Side-chain substitutions in an antibody Fv designed against a DUF6594 protein

The target, a DUF6594 domain-containing protein from Hypocreales: MDVENGTGREGFPRLARRMAETPDYETFVFRKFDRLSARNLLHLESKLAYLEWQLDKADEQAAASPDNETLRSLRVWEAFEENSKHAGRLEQTRMKIAEDIRETLKEYRKICCIVS

The starting antibody Fv: VH: DVQLQESGPSLVKPSQTLSLTCSVTGDSISYKPWSWIRKFPGNRLEYMGFVIAPVFVEYNPSLKSRISITRDTSKNQYYLDLNSVTTEDTATYYCANLDKGYWGQGTLVTVSA VL: DIVLTQSPATLSVTPGNSVSLSCRASQSIGLYLHWYQQKSHESPRLLIKYASTLMSGIPSRFSGSGSGTDFTLSINSVETEDFGMYFCQQSKDDIATFGGGTKLEIK

In silico complex, binder last:
């Protein structure tokens, strides 16, 4: 299927017309994708809630730490980024969780735009 | 104020399924870890597992083949099913949110013929 | 699994005296260590989070210290209401574990 610019000569308009002319195809296809999209959203929401819980635990531990660089990393991005490069530091764990959240949010937004 | 209340049978026969309900008031069970924990005779505590709605669960590996934790967000309840119980499953069962320090009052479940 | 070993198993004390309870982890858990009190026929009550952060409403005679593998709960001037079981709990793993408990009893 050619999806060049979405309005090409054989693009989405022709595909949409063909789907409308096929009995039950459009209903079957949309219903199936709606259920699959809803399932994916539930999984992504669950993953985000899990990652939020992990980040909250790490942030609370960081706030309880006597280490000045750990405390500074809660308030200053450059400190957080620099300290996250060092193995064994809590900032590395916190950065990994933050990156996982960003990736999961990208996928969540892609599906939300399709479903809504 | 958040309250957690366990409910279910106090006596279960060996080989049956132990089923308990936790009713939560004052907070939503969505997007937070809600747990089941049991205390054996002799004061040993065992963390059984948790659910984070909508669908995330994780179980203690020692129970993985027998345990199921589910939820119903419309009732603000979550549930424990423990299959194939034996007398060694006799304990006081608690629902809890450890992050907030919320605990139910606990319910003693005895597994006996 | 992270094993938490509490000592002593029983601690007898006269009210007014001070005590310290030990919790030792089988591997480093950073500050992911929490302390609970449980009196007879009651639910556990969270006293201290993250080794040393006192929960709201808990008397200031309770304090916690330590990091890594060795943790201590201290009670200055024990009161009669303090007798009962004390447990440590780790939250480094998704599946928590608890120590075996220390029974604080009147001497």
């Amino acid at each position: 299927m050619d999806v060049e610019n979405g309005t090409g000569r054989e693009g989405f308009p022709r595909l949409a017309r063909r789907m409308a002319e096929t009995p039950d195809y459009e209903t079957f296809v949309f219903r199936k994708f709606d259920r699959l999209s809803a399932r994916n959203l539930l999984h992504l929401e669950s993953k985000l809630a899990y990652l939020e819980w992990q980040l909250d635990k790490a942030d609370e531990q960081a706030a309880a730490s006597p280490d000045n660089e750990t405390l500074r990393s809660l308030r200053v991005w450059e400190a957080f980024e620099e300290n996250s490069k060092h193995a064994g530091r809590l900032e590395q764990t916190r950065m990994k969780i933050a990156e996982d959240i960003r990736e999961t949010l990208k996928e969540y937004r892609k599906i939300c735009c399709i479903v809504s | 104020d958040v309250q957690l209340q366990e409910s279910g049978p106090s006596l279960v026969k060996p080989s049956q399924t132990l089923s308990l309900t936790c009713s939560v008031t004052g907070d939503s069970i969505s997007y937070k870890p809600w747990s089941w924990i049991r205390k054996f005779p002799g004061n040993r505590l065992e963390y059984m597992g948790f659910v984070i709605a909508p669908v995330f669960v994780e179980y203690n590996p020692s129970l993985k083949s027998r345990i199921s934790i589910t939820r119903d967000t419309s009732k603000n309840q979550y549930y424990l099913d423990l299959n194939s119980v034996t007398t060694e499953d006799t304990a006081t069962y608690y629902c809890a949110n450890l992050d907030k320090g919320y605990w139910g009052q606990g319910t003693l479940v005895t597994v006996s013929a | 699994d992270i094993v938490l070993t509490q000592s002593p198993a029983t601690l007898s004390v006269t009210p007014g005296n001070s005590v310290s309870l030990s919790c030792r982890a089988s591997q480093s858990i950073g500050l992911y260590l929490h302390w609970y009190q449980q009196k007879s026929h009651e639910s556990p009550r969270l006293l201290i989070k993250y080794a040393s952060t006192l929960m709201s409403g808990i008397p200031s005679r309770f304090s916690g210290s330590g990091s890594g593998t060795d943790f201590t709960l201290s009670i200055n001037s024990v009161e009669t209401e303090d007798f009962g079981m004390y447990f440590c709990q780790q939250s480094k793993d998704d599946i928590a574990t608890f120590g075996g408990g220390t029974k604080l009893e009147i001497k």

The site is a helical stretch from Leu42 to Ala64, followed by the loop residues Ser65 and Pro66. Small Ser46 and Ala49 lie beside the aromatic pair Tyr50 and Trp53, and the surface then turns polar with Gln54, Asp56, Lys57, Glu60 and Gln61. At the start, the heavy chain covers the stretch up to Trp53, and the light chain mainly covers the rest.

Binder residues carry H: for the heavy chain or L: for the light chain, target residues have no prefix, and numbering is sequential along each chain. All structures and binding outcomes here are computed, not measured. Each variant is made from the running best, initially the starting Fv, and only improvements are carried forward.

Problem: Would the H:I52S/H:E58V variant be a stronger or a weaker candidate for binding the target?

Solution: Far weaker, the prediction says. In CDR-H2, H:Ile52 rests against Ala49 and Tyr50, while H:Glu58 only grazes Tyr50. The variant cannot be placed reliably on the target. Small, polar serine may leave that hydrophobic patch uncovered, though either substitution could be responsible.

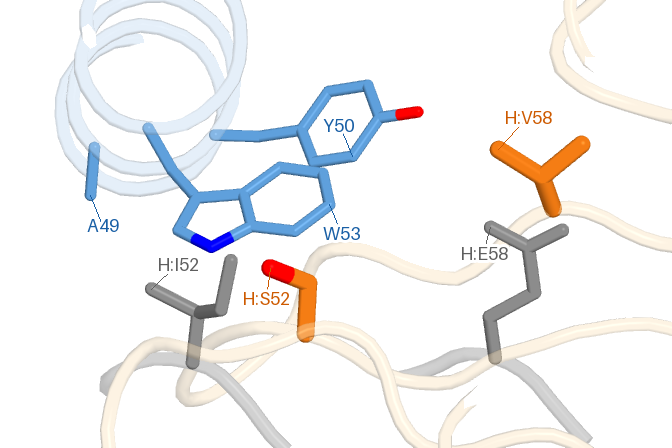
H:I52S/H:E58V, with old side chains in gray, new ones in orange, and target Ala49, Tyr50 and Trp53 in blue. Each close-up shows one of several predicted models, with close polar atoms joined by dashes; the discussion ignores those that don't recur across predictions.

Problem: After H:P54I/L:S91F, does the Fv bind more or less avidly?

Solution: Apparently neither; predicted binding is about the same. In CDR-H2, H:Pro54 lies against Leu42, Glu45 and Ser46, whereas isoleucine makes a backbone hydrogen bond to Ser46. In CDR-L3, phenylalanine loses the backbone hydrogen bond from L:Ser91 to Lys57, and the L:Lys49 salt bridge to Glu60 also goes. New heavy-chain packing against Ser46 and Tyr50 may offset these losses.

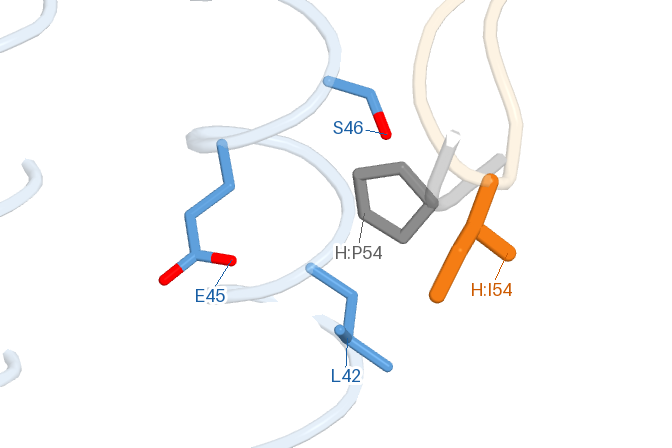
H:P54I beside Leu42, Glu45 and Ser46.

Problem: If we swap in L:Y50I/L:D94V, does the binder hold onto the target any differently?

Solution: Yes, its predicted hold loosens, and the pose shifts. In CDR-L2, isoleucine still touches Glu60 but cannot hydrogen-bond to it as L:Tyr50 does. In CDR-L3, L:Asp94 hydrogen-bonds to Tyr50 and Gln54 and leans on Trp53, whereas valine scarcely reaches Tyr50. Both substitutions take partners away from polar target groups.

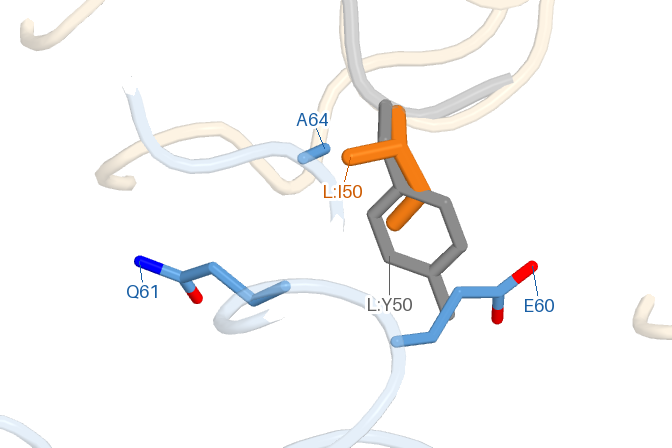
L:Y50I near Glu60, Gln61 and Ala64, with the old binder laid onto the new pose.

Problem: Does the H:F50V/H:V55I variant bind more tightly than the running best does?

Solution: No, it is predicted to bind less tightly. In CDR-H2, H:Phe50 contacts Trp53, while H:Val55 touches His43 and makes a backbone hydrogen bond to Ser46. No dependable pose emerges for the variant. Valine may be too short to replace the ring against Trp53, or isoleucine may crowd its surroundings.

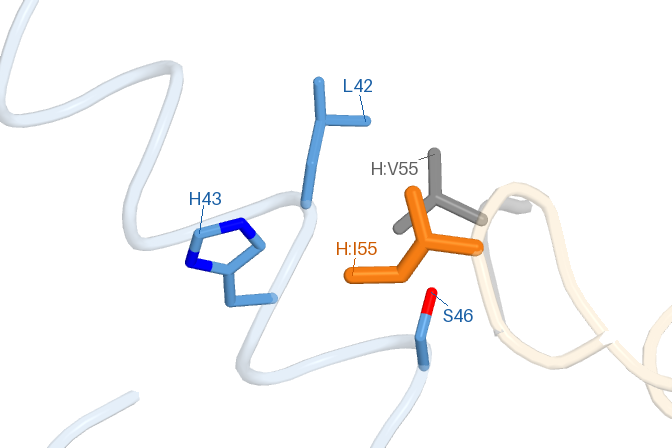
H:V55I beside Leu42, His43 and Ser46.

Problem: Would H:V55Q/L:D94V make a stronger or a weaker candidate?

Solution: Much weaker, as modelled, and its placement is uncertain. Glutamine puts a longer, polar side chain at the His43 contact, and valine again removes the carboxylate that bonds to Tyr50 and Gln54. Two setbacks sharing L:D94V suggest that the aspartate matters, although neither isolates it.

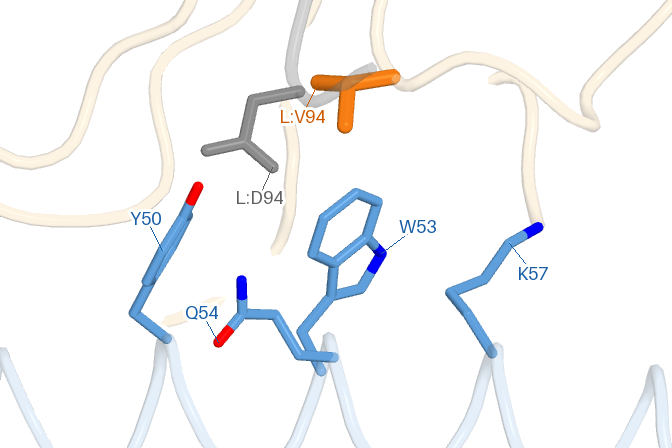
L:D94V with Tyr50, Trp53, Gln54 and Lys57.

Problem: After H:K32R/H:I52L, is the target bound more or less avidly?

Solution: More avidly, by prediction, and this becomes the running best. In CDR-H1, H:Lys32 has no steady partner, but arginine forms a salt bridge with Asp56, perhaps helped by its broad guanidinium group. H:Leu52 keeps isoleucine's contacts with Ala49 and Tyr50. Nearby packing also rearranges: H:Ala53 and H:Phe56 meet Ser46 as H:Pro54 leaves it. The salt bridge is a plausible contributor, but the gain belongs to the pair.

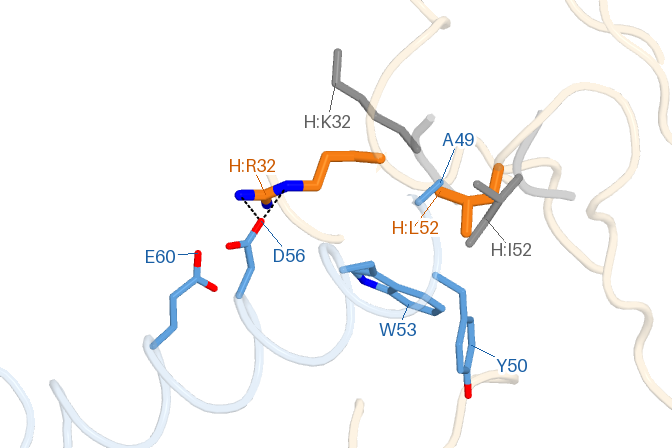
H:K32R/H:I52L with Ala49, Tyr50, Trp53, Asp56 and Glu60.

Problem: With H:D99F/L:D94Y swapped in, does the binder hold on any differently?

Solution: Yes, it is expected to lose much of its hold. H:Asp99 in CDR-H3 hydrogen-bonds to Trp53, and L:Asp94 to Tyr50 and Gln54. With aromatic rings at both positions, there is no trustworthy pose. Compact hydrogen-bond acceptors probably suit these places better than bulk does.

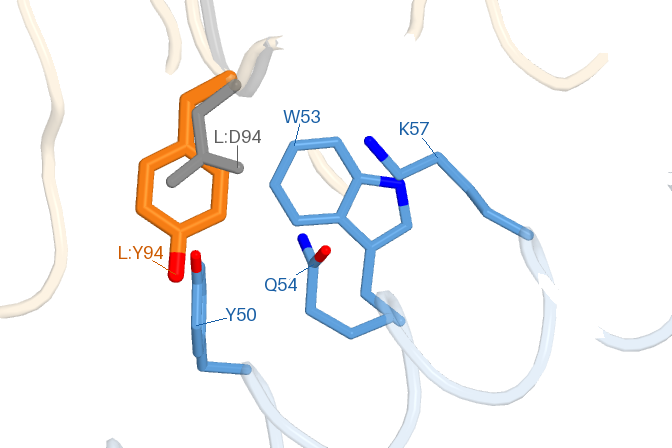
L:D94Y laid onto the earlier pose, near Tyr50, Trp53, Gln54 and Lys57.

Problem: Does H:P33F/L:L31I bind more tightly than the running best?

Solution: No, far less tightly in the prediction. H:Pro33 in CDR-H1 sits against Trp53, and L:Leu31 in CDR-L1 against Gln61, Ala64 and Ser65. The new contacts cannot be assigned. Phenylalanine is the more drastic substitution and may crowd Trp53 while removing proline's restraint on the loop.

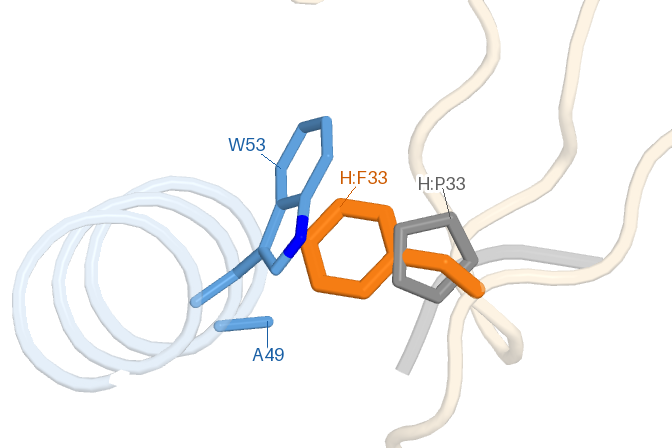
H:P33F laid onto the earlier pose, near Ala49 and Trp53.

Problem: Is H:D99E/L:D93N a stronger or a weaker candidate?

Solution: Neither; its computed binding seems equivalent. H:Glu99 preserves the hydrogen bond to Trp53 and adds packing there, but brings its negative charge close to Glu60, which may cancel the benefit. In CDR-L3, L:Asp93 and its asparagine replacement both merely brush Lys57.

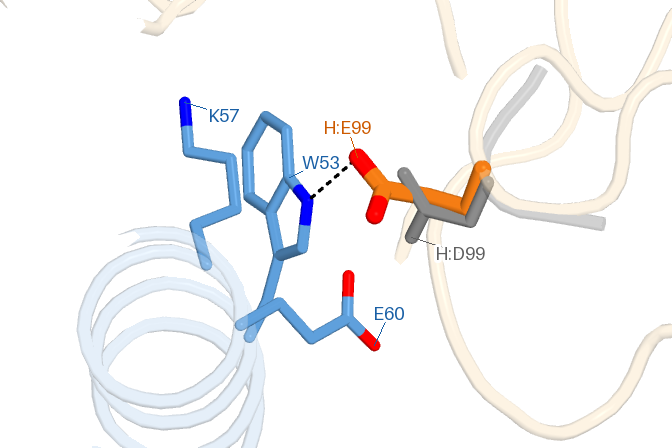
H:D99E with Trp53, Lys57 and Glu60.

Problem: After H:P33W/H:A53H, does the Fv bind more or less avidly?

Solution: Far less avidly, according to the prediction. Compact H:Pro33 and H:Ala53 fit against Trp53 and Ser46 respectively. Both give way to bulky rings, and the variant finds no convincing position, plausibly because there is little room so close to the helix.

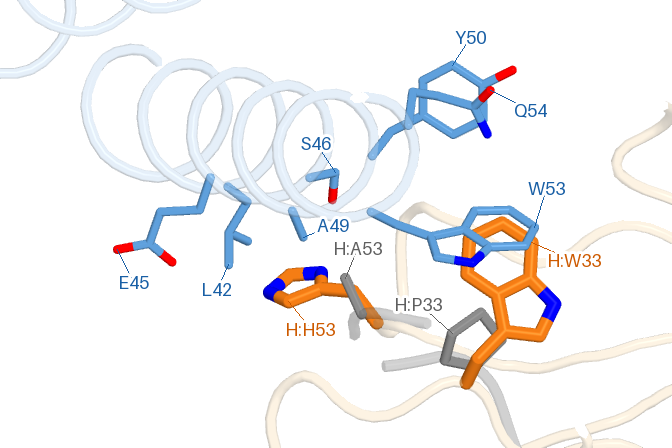
H:P33W/H:A53H laid onto the earlier pose, near Ser46, Ala49, Tyr50 and Trp53.

Problem: If we swap in H:E58K/L:Y32T, does the binder's hold change?

Solution: Yes, it is predicted to hold on better, and both substitutions join the running best. H:Lys58, like the glutamate, hardly touches Tyr50. In CDR-L1, L:Thr32 still meets Gln61 but lacks tyrosine's hydrogen bond to it and its contact with Lys57. L:Ser91 also loses its bond to Lys57. These contacts do not explain the improvement.

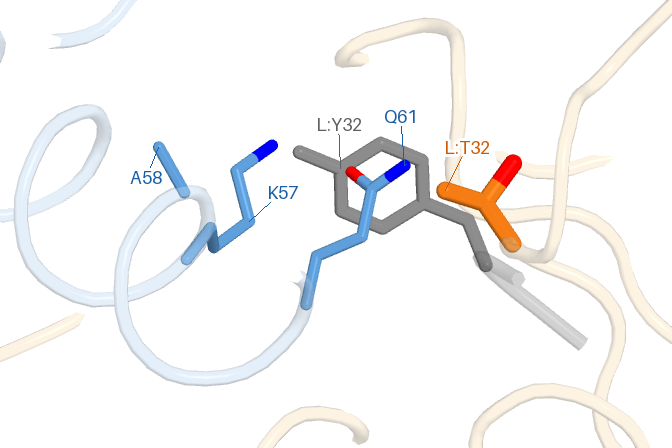
L:Y32T beside Lys57, Ala58 and Gln61.

Problem: Does H:R32I/H:L52F bind more tightly than the running best does?

Solution: No, predicted binding is far weaker. H:Arg32, by now bridging to both Asp56 and Glu60, gives way to an isoleucine with no lasting contact. H:Phe52 keeps Ala49 and Tyr50 and reaches Trp53, while H:Phe50 shifts from Trp53 to Tyr50. Lost charge pairing and disturbed packing could both contribute.

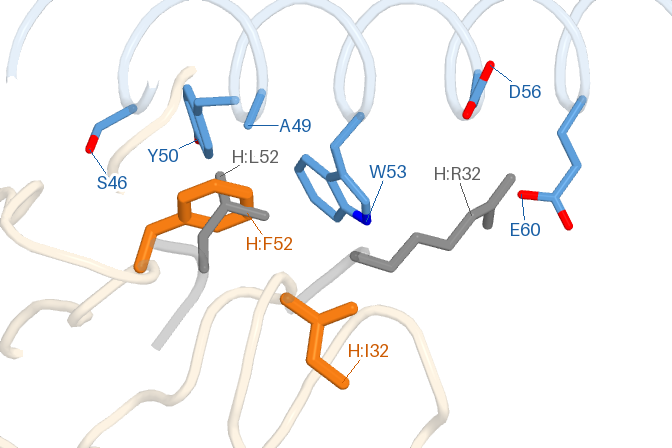
H:R32I/H:L52F with Ala49, Tyr50, Trp53, Asp56 and Glu60.

Problem: Would H:P33Q/H:F56D be a stronger or a weaker candidate?

Solution: A far weaker one, as computed, with no reliable pose. H:Pro33 contacts Trp53, and H:Phe56 in CDR-H2 covers Ser46 and Tyr50. Polar replacements probably serve these packing roles poorly, particularly aspartate, whose charge is costly to bury.

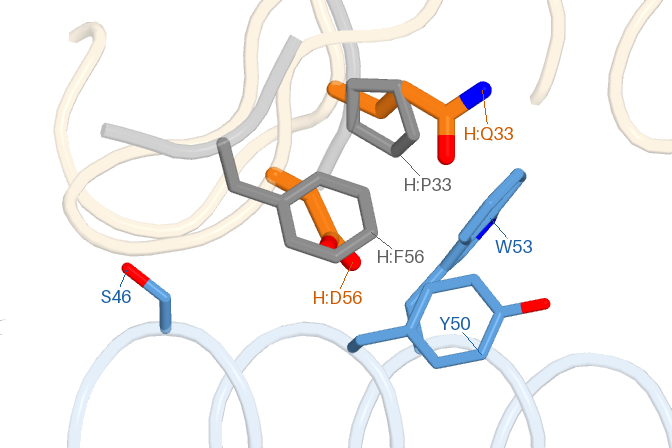
H:P33Q/H:F56D laid onto the earlier pose, near Ser46, Tyr50 and Trp53.

Problem: After H:R32Y/L:D94N, is binding more or less avid?

Solution: Less avid, the prediction suggests. H:Tyr32 hydrogen-bonds to Asp56 but cannot replace arginine's salt bridges. L:Asn94 keeps the hydrogen bonds to Tyr50 and Gln54, yet loses packing against Tyr50 and the salt bridge that aspartate now makes with Lys57. Since both positions still form hydrogen bonds, charge itself probably matters at one or both.

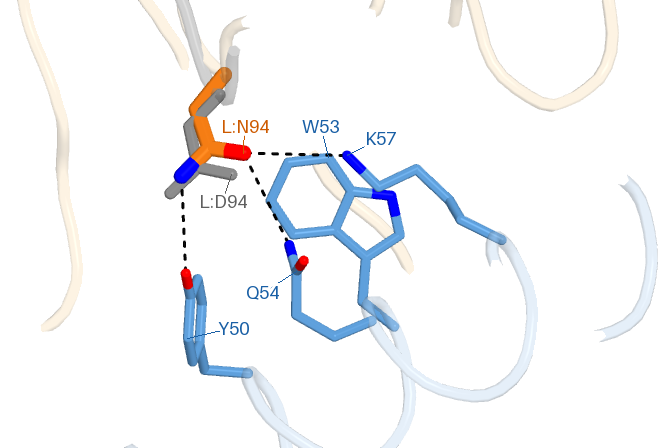
L:D94N with Tyr50, Trp53, Gln54 and Lys57.

Problem: With H:F56L/L:K49R, does the binder hold on any differently?

Solution: Not really; the modelled hold is much as before. H:Leu56 gives up Ser46 but stays against Tyr50, and in the framework L:Arg49 maintains lysine's salt bridge to Glu60. Each substitution appears to preserve the useful chemistry, hydrophobic in one case and cationic in the other.

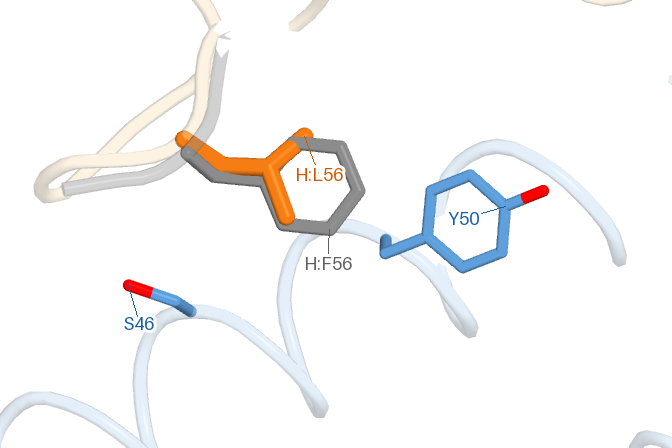
H:F56L beside Ser46 and Tyr50.

Problem: Does H:F56S/L:D94W bind more tightly than the running best?

Solution: No, it is expected to bind far less tightly. Serine only skims Ser46 and Tyr50, which H:Phe56 covers. L:Trp94 touches Trp53 but forfeits aspartate's bonds to Tyr50, Gln54 and Lys57. Additional heavy-chain packing against Tyr50 and Trp53 apparently cannot compensate.

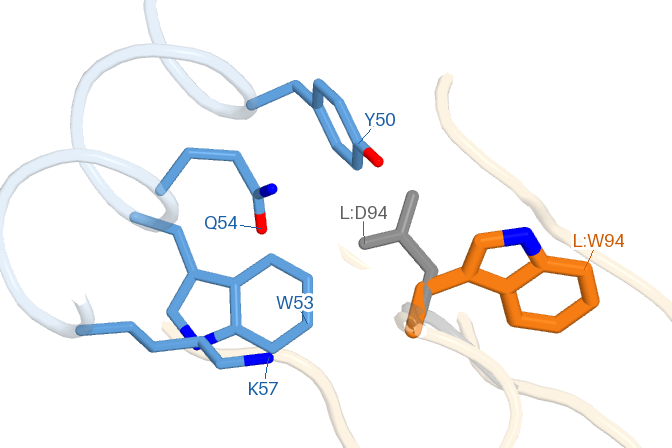
L:D94W with Tyr50, Trp53, Gln54 and Lys57.

Problem: Would L:Y50F/L:S52R be a stronger or a weaker candidate?

Solution: Stronger, by prediction, so both CDR-L2 substitutions are kept. L:Phe50 loses tyrosine's hydrogen bond to Glu60, but its ring lies along Lys57, Glu60 and Gln61. Where L:Ser52 has no steady contact, arginine reaches the backbone of Ala64 with a hydrogen bond and rests on Pro66. L:Ser91 also regains its bond to Lys57. Exposed carbonyls at a helix end generally suit arginine, although its share of the gain is unknown.

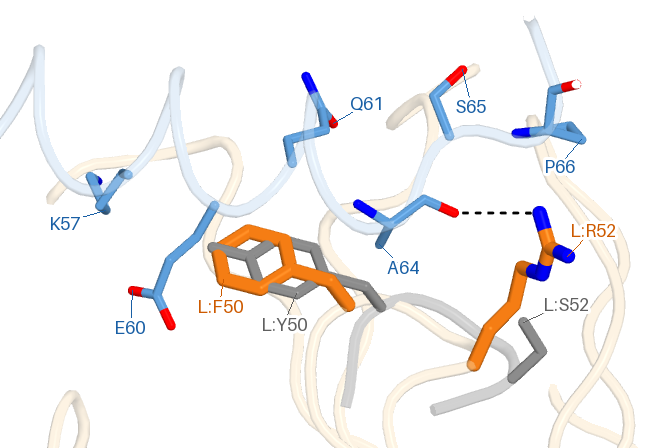
L:Y50F/L:S52R with Lys57, Glu60, Gln61, Ala64 and Pro66.

The best design overall combines H:K32R/H:I52L/H:E58K with L:Y32T/L:Y50F/L:S52R. It is predicted to bind far better than the start, with moderate confidence in the modelled interface.

Its sequence: VH: DVQLQESGPSLVKPSQTLSLTCSVTGDSISYRPWSWIRKFPGNRLEYMGFVLAPVFVKYNPSLKSRISITRDTSKNQYYLDLNSVTTEDTATYYCANLDKGYWGQGTLVTVSA VL: DIVLTQSPATLSVTPGNSVSLSCRASQSIGLTLHWYQQKSHESPRLLIKFARTLMSGIPSRFSGSGSGTDFTLSINSVETEDFGMYFCQQSKDDIATFGGGTKLEIK

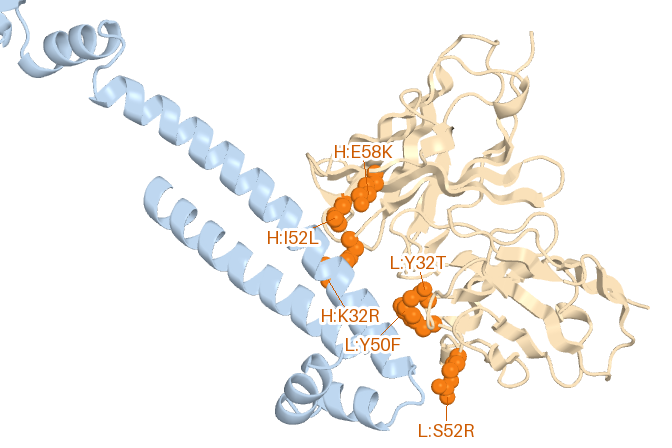
The final complex, with the target pale blue, the binder pale orange, and side chains that differ from the start as orange spheres.

Because the substitutions come in pairs, preferences at single positions remain inferences. Around Ala49, Tyr50 and Trp53, the predictions favor closely fitted hydrophobic side chains: compact H:Pro33, aromatic H:Phe50, aliphatic H:Leu52, and H:Phe56 or a leucine in its place. They also favor carboxylates that accept hydrogen bonds from the target's aromatic pair, namely L:Asp94 and H:Asp99, with glutamate tolerated at the latter.

Along the acidic stretch, they favor positive charge, with H:Arg32 facing Glu52 and Asp56 in the final model and L:Lys49, or arginine, facing Glu60. Toward the helix end, they favor the ring of L:Phe50 and the reach of L:Arg52. They disfavor variants that enlarge H:Pro33, make H:Leu52 or H:Phe56 small and polar, or remove the charge from H:Arg32 or L:Asp94.